Mutating a nanobody against ribosomal RNA large subunit methyltransferase E

The starting design was a 115-residue nanobody that sat against loops and strands of ribosomal RNA large subunit methyltransferase E from Jannaschia sp. All structures and binding effects here are model predictions, so experiments might show something different.

Target sequence: MVKKTSGRGQRDLKVKVKTARGRKLSSTRWLERQLNDPYVAAARRDGYRGRAAYKIIDLDDKYRFLVPGARVVDLGCAPGGWCQVAVKRVNALGEKSGKAVGRIIGLDLQEMEPIAGCELHQLDFMEDDADLKVKDWLGGRADVVMSDMAASASGHKQTDHMRIMALCEAAAELAFDVLEPGGTFVAKVLAGGAEGTLQRLLKQRFKKVANVKPGASRADSSEKFVVATGFRGRDEA

Starting nanobody sequence: QLQLVESGGGLVQAGGSMRLSCAASRNIDYILMGWHRQAPGKQRELVAKIYDGSTDYADSVKGRFTISRDNTKNTVYLQMNSLKVEDTAVYYCAARETGGVWAYWGQGTQVTVSS

Predicted starting complex, target first:
């Protein structure tokens, strides 16, 4: 019996490594997360346009800012999951008889399928007159400005952090222009070191500022949300 | 669950002054407070509102009326100067909590300005 002992061990090892190269473990993990995500299943069951709906549900359950009659601005609203939640909670369709009827303005650069109870606009909220347009569409000032905007991922954590923080700062500046005193600002932030400047800015303009990771956020995400309540008004700016 | 009680109304001559008070049953630090008025045969209108240090006024009262508050007493005031006959109305204290509408109202106090 001839045993292939001398070169075989190394060749066998190399062949096993080559055979193992065929797997795309990160792609498989991503697919398994999507297929087994209870929030994706819940969104499909409940008619939401994505799992992001449960992020705003978690935040509102805790901070109670989406109330009947509220006037809401959703910045970067596509595909519309946050708008769908807001429609129900602010009574935008008047289905809760005897309660005040709220309004929702959703802004995005992307075209969106309509949502009953929402006024959706294809608009860059960073335009100089965005605040005037929003107040005109709402017929007054907003009670809530909210944003779950993501920057296009670059694959570099610090670059993605800075892009999201810049979007959040721009959203905060719009909120300062359109919020009613006592109003709420909610926005996605990404941990990475620059959030302290935003925290200080918001604490100057709001009575309370909290950083929250909702239960619906994926555990491997560095996303958090800032919830700033009790807007002090424009006279203090 | 928030109760509001107005006081300080009554009869005053045109050009005179009057101060209204609104006592709240709990802390108003995080509550947008306002004075509204309703003249006979007219719709109720917002006169002034205050949140923290931020104030706002109807155009018809700017420069004559001042809204203020004392958080230690949970009380909101409306100082009304240079009163005119058209300021005659029932004045209501109201509160608007976060994200809502004017949900809490006092019973009102009559202000009558005679010529």
């Amino acid at each position: 019996m001839v045993k292939k002992t001398s070169g075989r061990g190394q060749r066998d090892l190399k062949v096993k490594v080559k055979t193992a190269r065929g797997r795309k473990l990160s792609s498989t993990r991503w697919l398994e997360r999507q297929l087994n995500d209870p929030y994706v299943a819940a969104a499909r069951r409940d008619g939401y346009r994505g799992r992001a709906a449960y992020k705003i549900i978690d935040l509102d359950d805790k901070y109670r800012f989406l109330v009947p009659g509220a006037r809401v601005v959703d910045l970067g609203c596509a595909p519309g999951g946050w708008c769908q939640v807001a429609v129900k909670r602010v009574n935008a369709l008047g289905e809760k008889s005897g309660k005040a009827v709220g309004r929702i303005i959703g802004l995005d650069l992307q075209e969106m399928e309509p949502i009953a109870g929402c006024e959706l606009h294809q608009l860059d909220f960073m335009e100089d007159d965005a605040d005037l347009k929003v107040k005109d569409w709402l017929g007054g000032r907003a009670d809530v400005v909210m944003s779950d905007m993501a920057a296009s991922a670059s694959g570099h954590k610090q670059t993605d952090h800075m892009r999201i923080m810049a979007l959040c700062e721009a959203a905060a500046e719009l909120a300062f222009d359109v919020l009613e005193p006592g109003g709420t600002f909610v926005a996605k932030v990404l941990a990475g070191g620059a959030e302290g400047t935003l925290q200080r800015l918001l604490k100057q303009r709001f009575k309370k500022v909290a950083n929250v990771k909702p239960g619906a956020s994926r555990a491997d995400s560095s996303e958090k949300f800032v919830v700033a309540t009790g807007f002090r008004g424009r006279d203090e700016a | 669950q928030l109760q509001l009680v107005e006081s300080g109304g009554g009869l005053v001559q045109a050009g005179g002054s009057m101060r209204l008070s609104c006592a709240a049953s709990r802390n108003i630090d995080y509550i947008l407070m306002g004075w509204h008025r309703q003249a006979p045969g007219k719709q109720r209108e917002l006169v002034a509102k205050i949140y923290d240090g931020s104030t706002d006024y109807a155009d018809s009262v700017k420069g004559r009326f001042t809204i203020s508050r004392d958080n230690t007493k949970n009380t909101v005031y409306l100082q009304m100067n240079s009163l005119k006959v058209e300021d005659t109305a029932v004045y209501y204290c109201a509160a608007r909590e976060t994200g809502g509408v004017w949900a809490y109202w006092g019973q009102g106090t009559q202000v009558t300005v005679s010529s």

Residues are numbered sequentially along each chain, not by an antibody scheme. In the binder's CDR1, D29 formed a salt bridge and a backbone hydrogen bond with target K207, Y30 lay against target K207 and K208, and L32 rested on target E180. In CDR2, K49 paired with target E180, D52 paired with target K207 and R232, and Y51 nestled among target P181, G182, K207, G230, F231 and R232. In CDR3, R96 bridged target D143 and E180, G99 made a backbone hydrogen bond with target A70, and V101 touched target A100. Each variant was made from, and compared with, the best design so far, called the baseline.

The R96K variant was built from the starting design and was predicted to be the stronger binder. Arginine had paired with both target D143 and E180, whereas lysine, with its more compact charged group, paired only with E180. These contacts did not explain the gain, but it belonged to this mutation alone, and K96 entered the baseline.

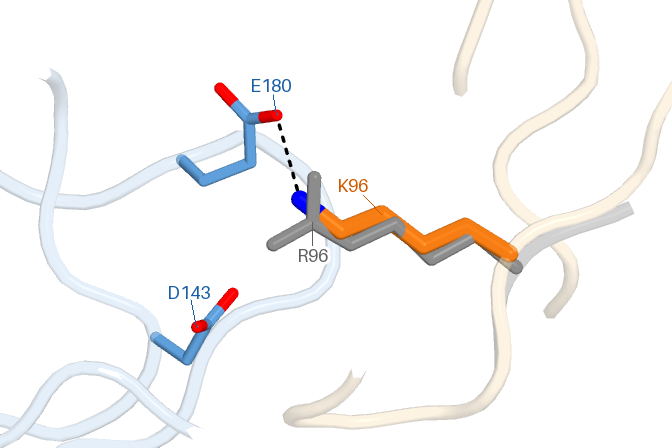
R96K beside target D143 and E180, with the old side chain gray, the new one orange and target residues blue. Each close-up shows one of several predicted models, with close polar atoms joined by dashes; the text follows the consensus of the predictions, so the two can differ.

Consider Y30D, Y51F and G100P together. Relative to the baseline, predicted affinity was lowered. The mutations removed the ring lying against target K207 and K208, took the hydroxyl off binder Y51 and stiffened CDR3. The variant could not be placed reliably on the target, so the cause stayed unclear, and it was set aside.

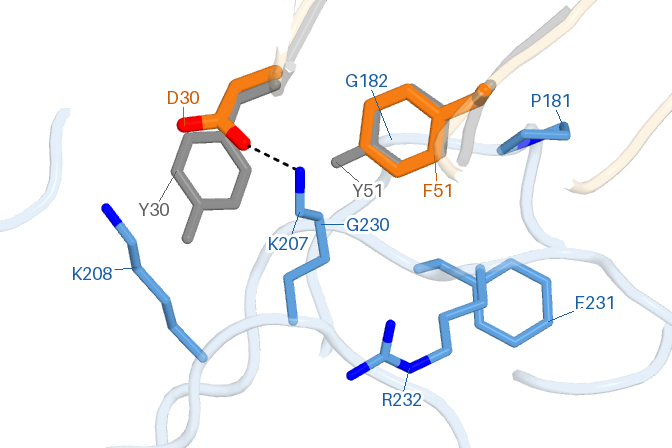
Y51F and Y30D with target P181, G182, K207, K208, G230, F231 and R232.

With Y30D, L32Y and G53R, the computed affinity stayed about where it was. Binder D30 formed salt bridges with target K207 and K208, Y32 hydrogen-bonded to target E180 and reached P181, and R53 found no lasting partner. Meanwhile binder Y51 lost contact with target F231 and R232. Gains and losses may have cancelled, and the baseline was unchanged.

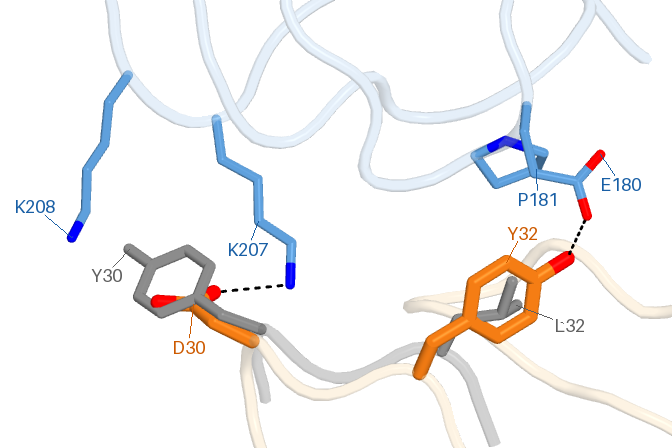
L32Y and Y30D with target E180, P181, K207 and K208.

The binder bearing D29W, Y51L and G100M underperformed the baseline by a wide margin in the predictions and was dropped. It gave up an acid paired with target K207 and the aromatic ring at the middle of the interface, while adding bulk in CDR3. Any of these could have hurt, and no dependable pose emerged to tell them apart.

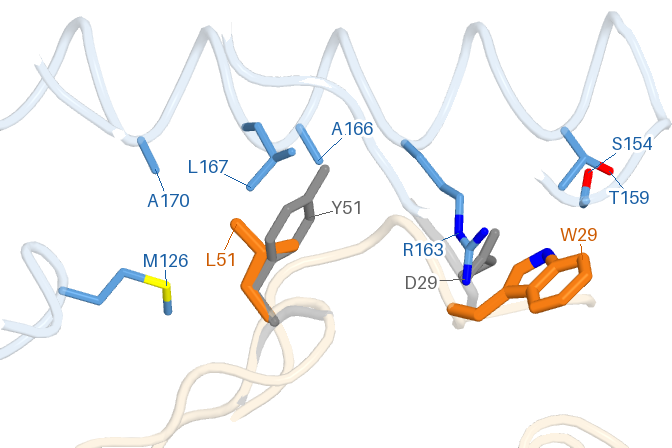
Y51L and D29W, with the old binder laid onto the new pose, near target M126, S154, T159, R163, A166, L167 and A170.

Where Y30D, I31L and D56E were made, the modelled affinity climbed. Binder D30 replaced ring packing with a salt bridge to target K207, while L31, like the isoleucine before it, made no stable contact. The longer E56 reached target R141, although that arginine also came near the binder's positive K49. Better charge pairing plausibly helped, but no single mutation could be credited. All three joined the baseline.

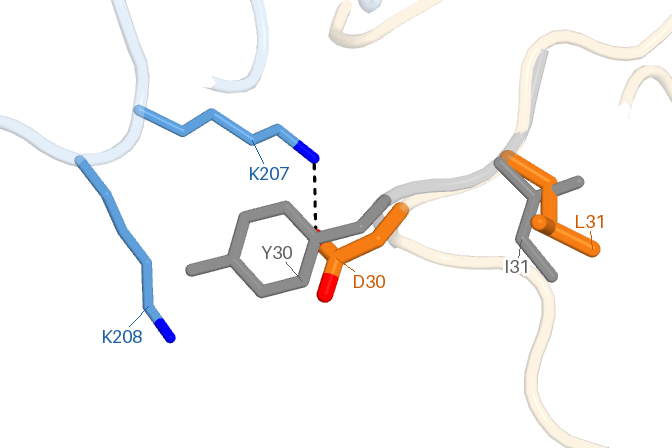
Y30D and I31L with target K207 and K208.

When L32T, Y51F and W102F were applied, binding was expected to persist essentially unchanged. The smaller T32 left target E180 and only grazed P181. Binder F51 kept much of the tyrosine's packing but not that with target F231 and R232, and position 102 stayed clear of the target. Binder D30 gained a salt bridge to target K208 as D52 lost its bridge to target K207, perhaps an even trade. The baseline stood.

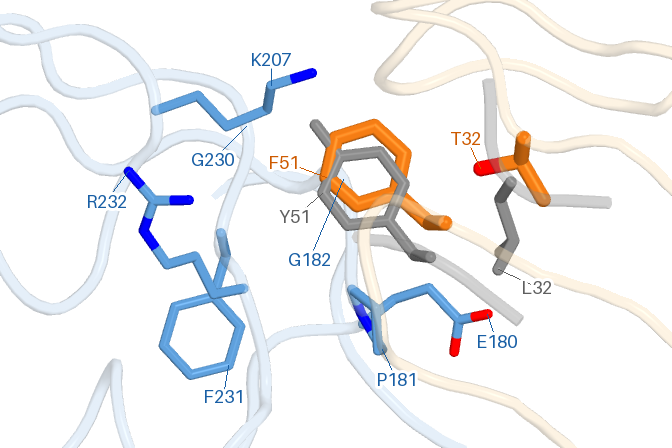
Y51F and L32T with target E180, P181, G182, K207, G230, F231 and R232.

The L32T, Y51F and E56D variant, built from the same baseline, was predicted to be probably the weaker binder. T32 again made only glancing contact, and F51 lost target R232. Shortening binder E56 removed its bridge to target R141. Binder D52 also let go of target K207, and K96 lost a bridge to target D143 present in this baseline. These losses may have outweighed a new pairing of binder D30 with target K208, and nothing was kept.

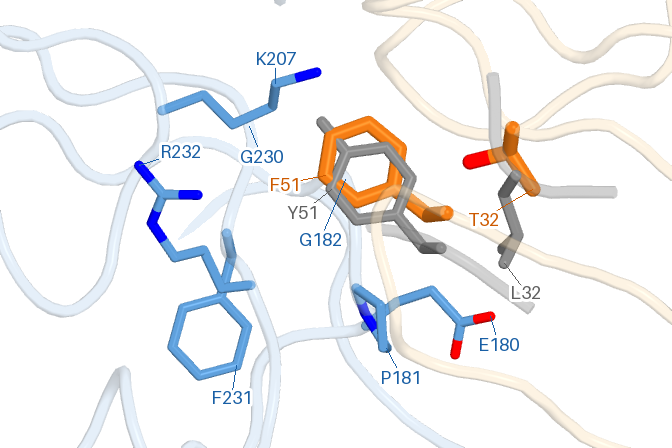
Y51F and L32T among target E180, P181, G182, K207, G230, F231 and R232.

Consider Y51F, D52K and S54D, all in CDR2. Predicted affinity was sharply lowered, and the variant was discarded without a trustworthy pose. Binder S54 had only brushed the target, but D52 had paired with target K207 and R232. A lysine there would face two positive side chains, making charge reversal a reasonable suspect, though it was not tested alone.

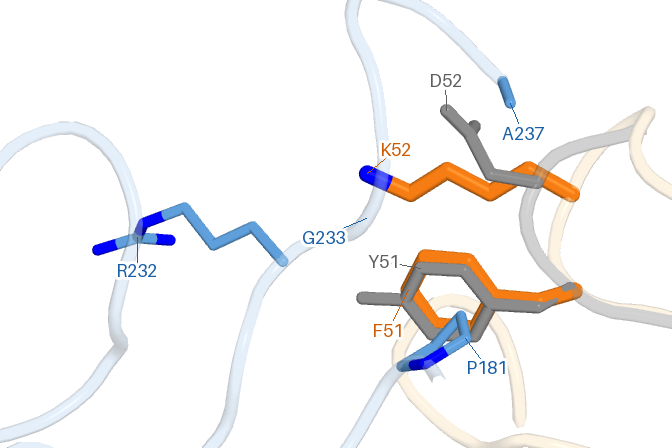
Y51F and D52K, with the old binder laid onto the new pose, near target P181, R232, G233 and A237.

With Y51F, G100P and W102F, the computed affinity fell. Proline settled against target G69, A70 and D143, where glycine had made little contact, and F102 had no steady partner. However, binder F51 lost target R232, L32 lost target E180, and K96 lost target D143, while binder D52 approached the similarly charged target E236. The added packing apparently did not cover these costs, so the baseline was retained.

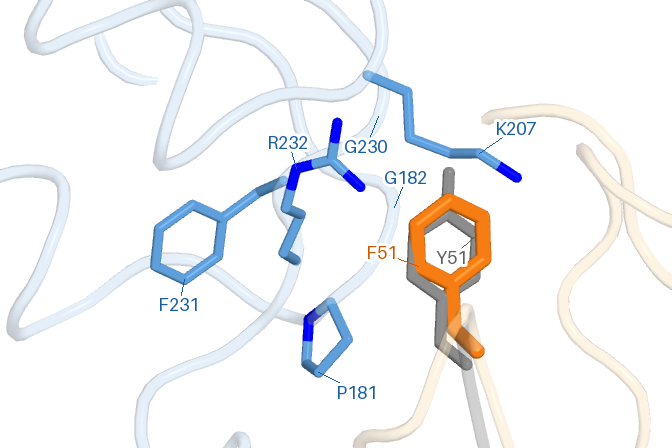
Y51F with target P181, G182, K207, G230, F231 and R232.

The binder bearing K49Y, Y51S and T98L was predicted to underperform the baseline badly and was not kept. Its position on the target was uncertain, leaving only the old contacts as a guide. Binder T98 had scarcely met the target, but K49 had paired with target E180, and serine could hardly fill the space of Y51. Losing both a charge partner and a broad packing surface was a plausible cause.

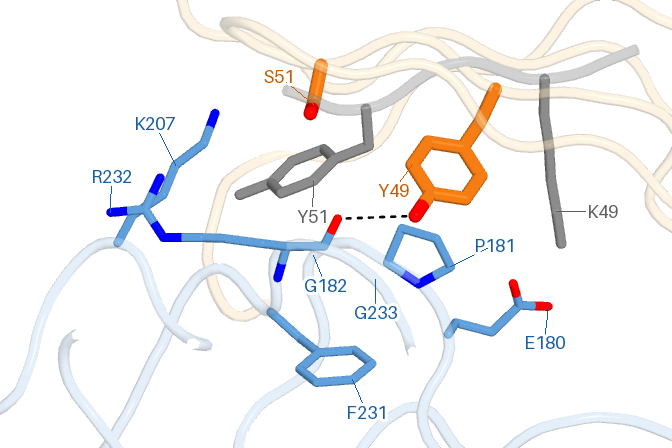
Y51S and K49Y with target E180, P181, G182, K207, F231, R232 and G233.

Where L32T, G100P and W102F were made, the modelled affinity climbed slightly. Binder P100 lay against target G69, A70 and D143, T98 gained contact with target V67, and S54 with target P181. Binder T32 withdrew from target E180, Y51 from target F231 and K96 from target D143, while F102 remained unengaged. Proline restricts the backbone and may have steadied CDR3, but it had also appeared in two losing variants, both with Y51F, so any benefit seemed to depend on context. All three mutations were carried forward.

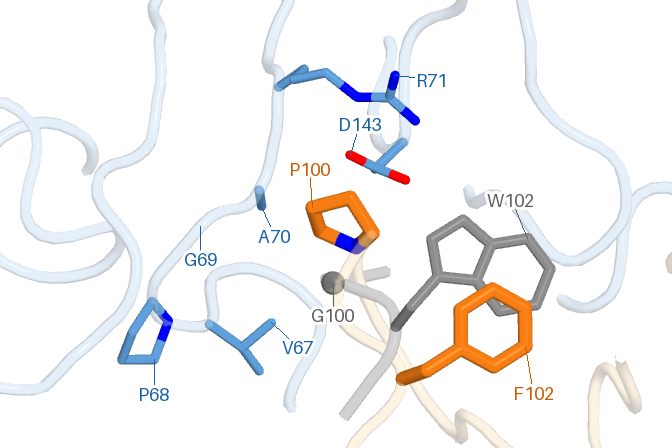
G100P and W102F with target V67, P68, G69, A70, R71 and D143.

When L31I, T32L and P100G were applied, binding was expected to weaken slightly. Binder I31 made no stable contact, L32 regained target E180, and S54 hydrogen-bonded to the backbone of target R234. Glycine, however, only skimmed the surface that proline had covered, and binder T98 lost target V67. Looser CDR3 packing may have tipped the balance, and the reversions were not adopted.

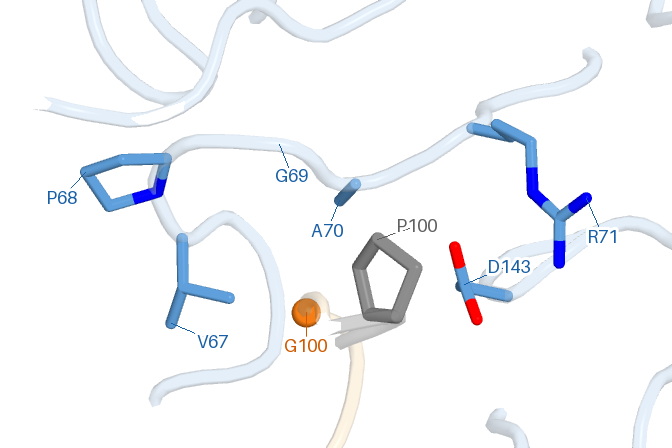
P100G with target V67, P68, G69, A70, R71 and D143.

The D29R, S54I and P100W variant was built from the baseline and was predicted to be a much weaker binder. It put a positive charge where binder D29 had hydrogen-bonded to target K207, and enlarged two small residues that already touched the target. Repulsion or crowding could have been responsible, but there was no reliable pose to check either idea. The variant was dropped.

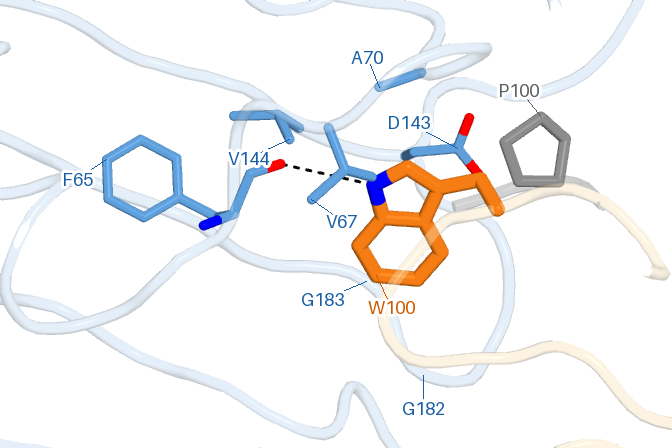
P100W with target F65, V67, A70, D143, V144, G182 and G183.

Consider K96R, P100G and F102W, which restored the original CDR3. Computed affinity was lowered, and the baseline stood. Arginine again bridged target D143 and E180, but G100 merely grazed target V67, binder T98 lost its hold there, and W102 made no lasting contact. The result agreed with the earlier single mutation at position 96, where an extra salt bridge had not meant a better design.

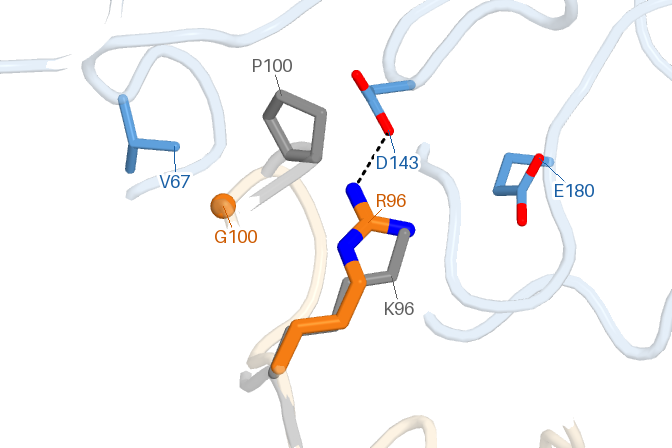
P100G and K96R, with the old binder laid onto the new pose, near target V67, D143 and E180.

With K49N, S54R and K96H, the predicted affinity fell steeply, and no convincing pose was found. Both binder lysines had paired with target E180, and neither asparagine nor a mostly neutral histidine would replace their charge. Arginine also added bulk where S54 had met target P181. Leaving E180 without its partners was a likely, though unproven, explanation. None of the mutations was kept.

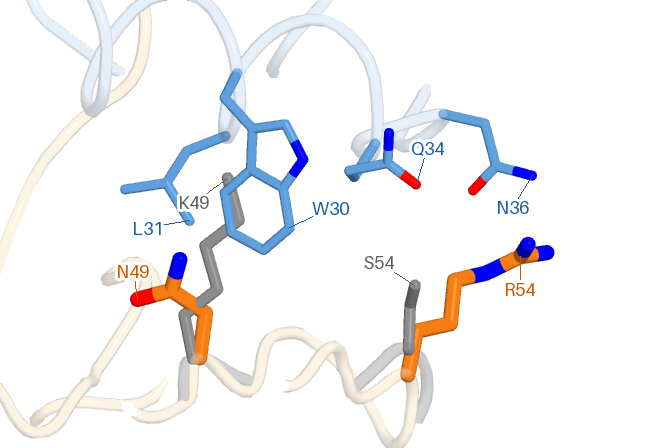
S54R and K49N, with the old binder laid onto the new pose, near target W30, L31, Q34 and N36.

The binder bearing L31Y performed like the baseline in the predictions. Neither side chain made steady contact with the target, which probably explained the tolerance. Elsewhere, binder D52 gained a bridge to target R234 and S54 a hydrogen bond to target G233, while P100 lost target A70 and D143. Leucine stayed.

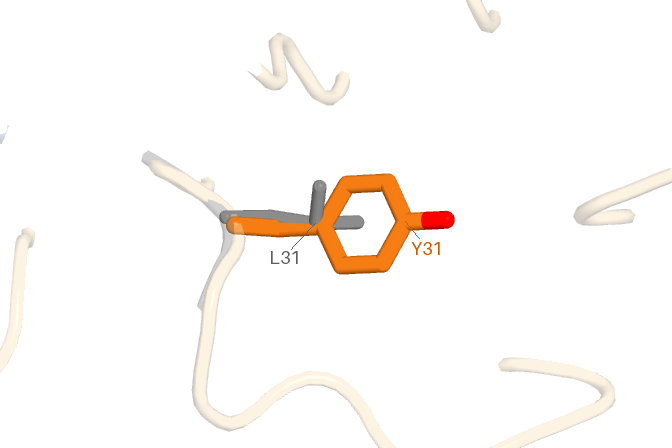
L31Y, with no target residue close enough to be drawn.

Where S54Y, T98G and P100G were made, the modelled affinity was preserved. Binder Y54 hydrogen-bonded to target R141 and spread over target P181, G233, R234 and D235. The two glycines gave up close packing against target F65, V67, G69, A70 and D143. A gain in CDR2 may have offset a loss in CDR3, and the baseline was left as it was.

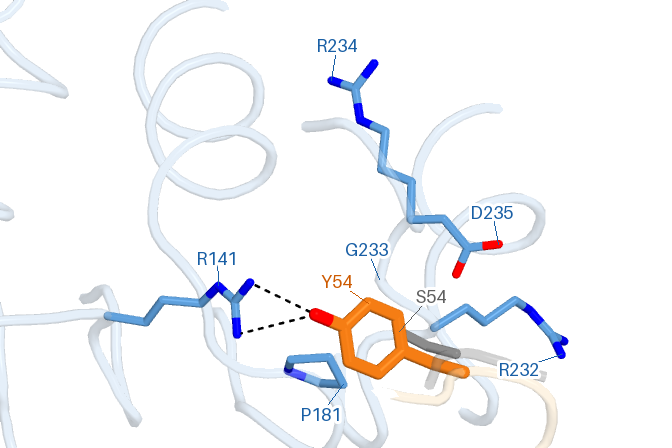
S54Y with target R141, P181, R232, G233, R234 and D235.

The best design overall carried Y30D, I31L, L32T, D56E, R96K, G100P and W102F. It was predicted to bind far better than the starting design, with moderate confidence in its interface.

Final nanobody sequence: QLQLVESGGGLVQAGGSMRLSCAASRNIDDLTMGWHRQAPGKQRELVAKIYDGSTEYADSVKGRFTISRDNTKNTVYLQMNSLKVEDTAVYYCAAKETGPVFAYWGQGTQVTVSS

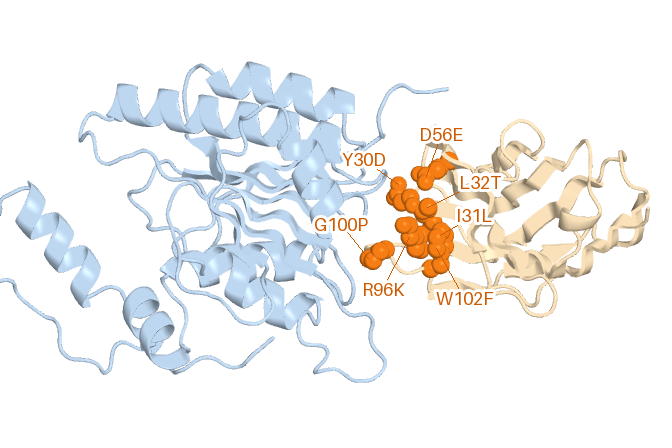
The whole final complex, with the target pale blue, the binder pale orange and side chains that differ from the start as orange spheres.

The predictions favored a binder that matched two oppositely charged parts of this target. Acids at binder positions 29, 30 and 52 faced the target's basic K207, K208 and R232, while lysines at 49 and 96 paired with target E180. Lysine over arginine at 96 was the only gain isolated by a single mutation. Binder E56 was less certain, since it ended near the like charge of target E180, without its earlier bridge to R141.

For packing, the predictions favored an aromatic ring at binder position 51, preferably tyrosine, against target P181, G182, K207 and G230. Threonine at 98 suited target F65 and V67, and proline at 100 suited target G69, A70 and D143, although that advantage depended on the accompanying mutations. Binder positions 31, 32, 54 and 102 tolerated some variation. The changes to avoid, all judged from combined mutations, were positive charge at 29 or 52, loss of the lysines facing target E180, a nonaromatic residue at 51, and bulky side chains at 29 or 100.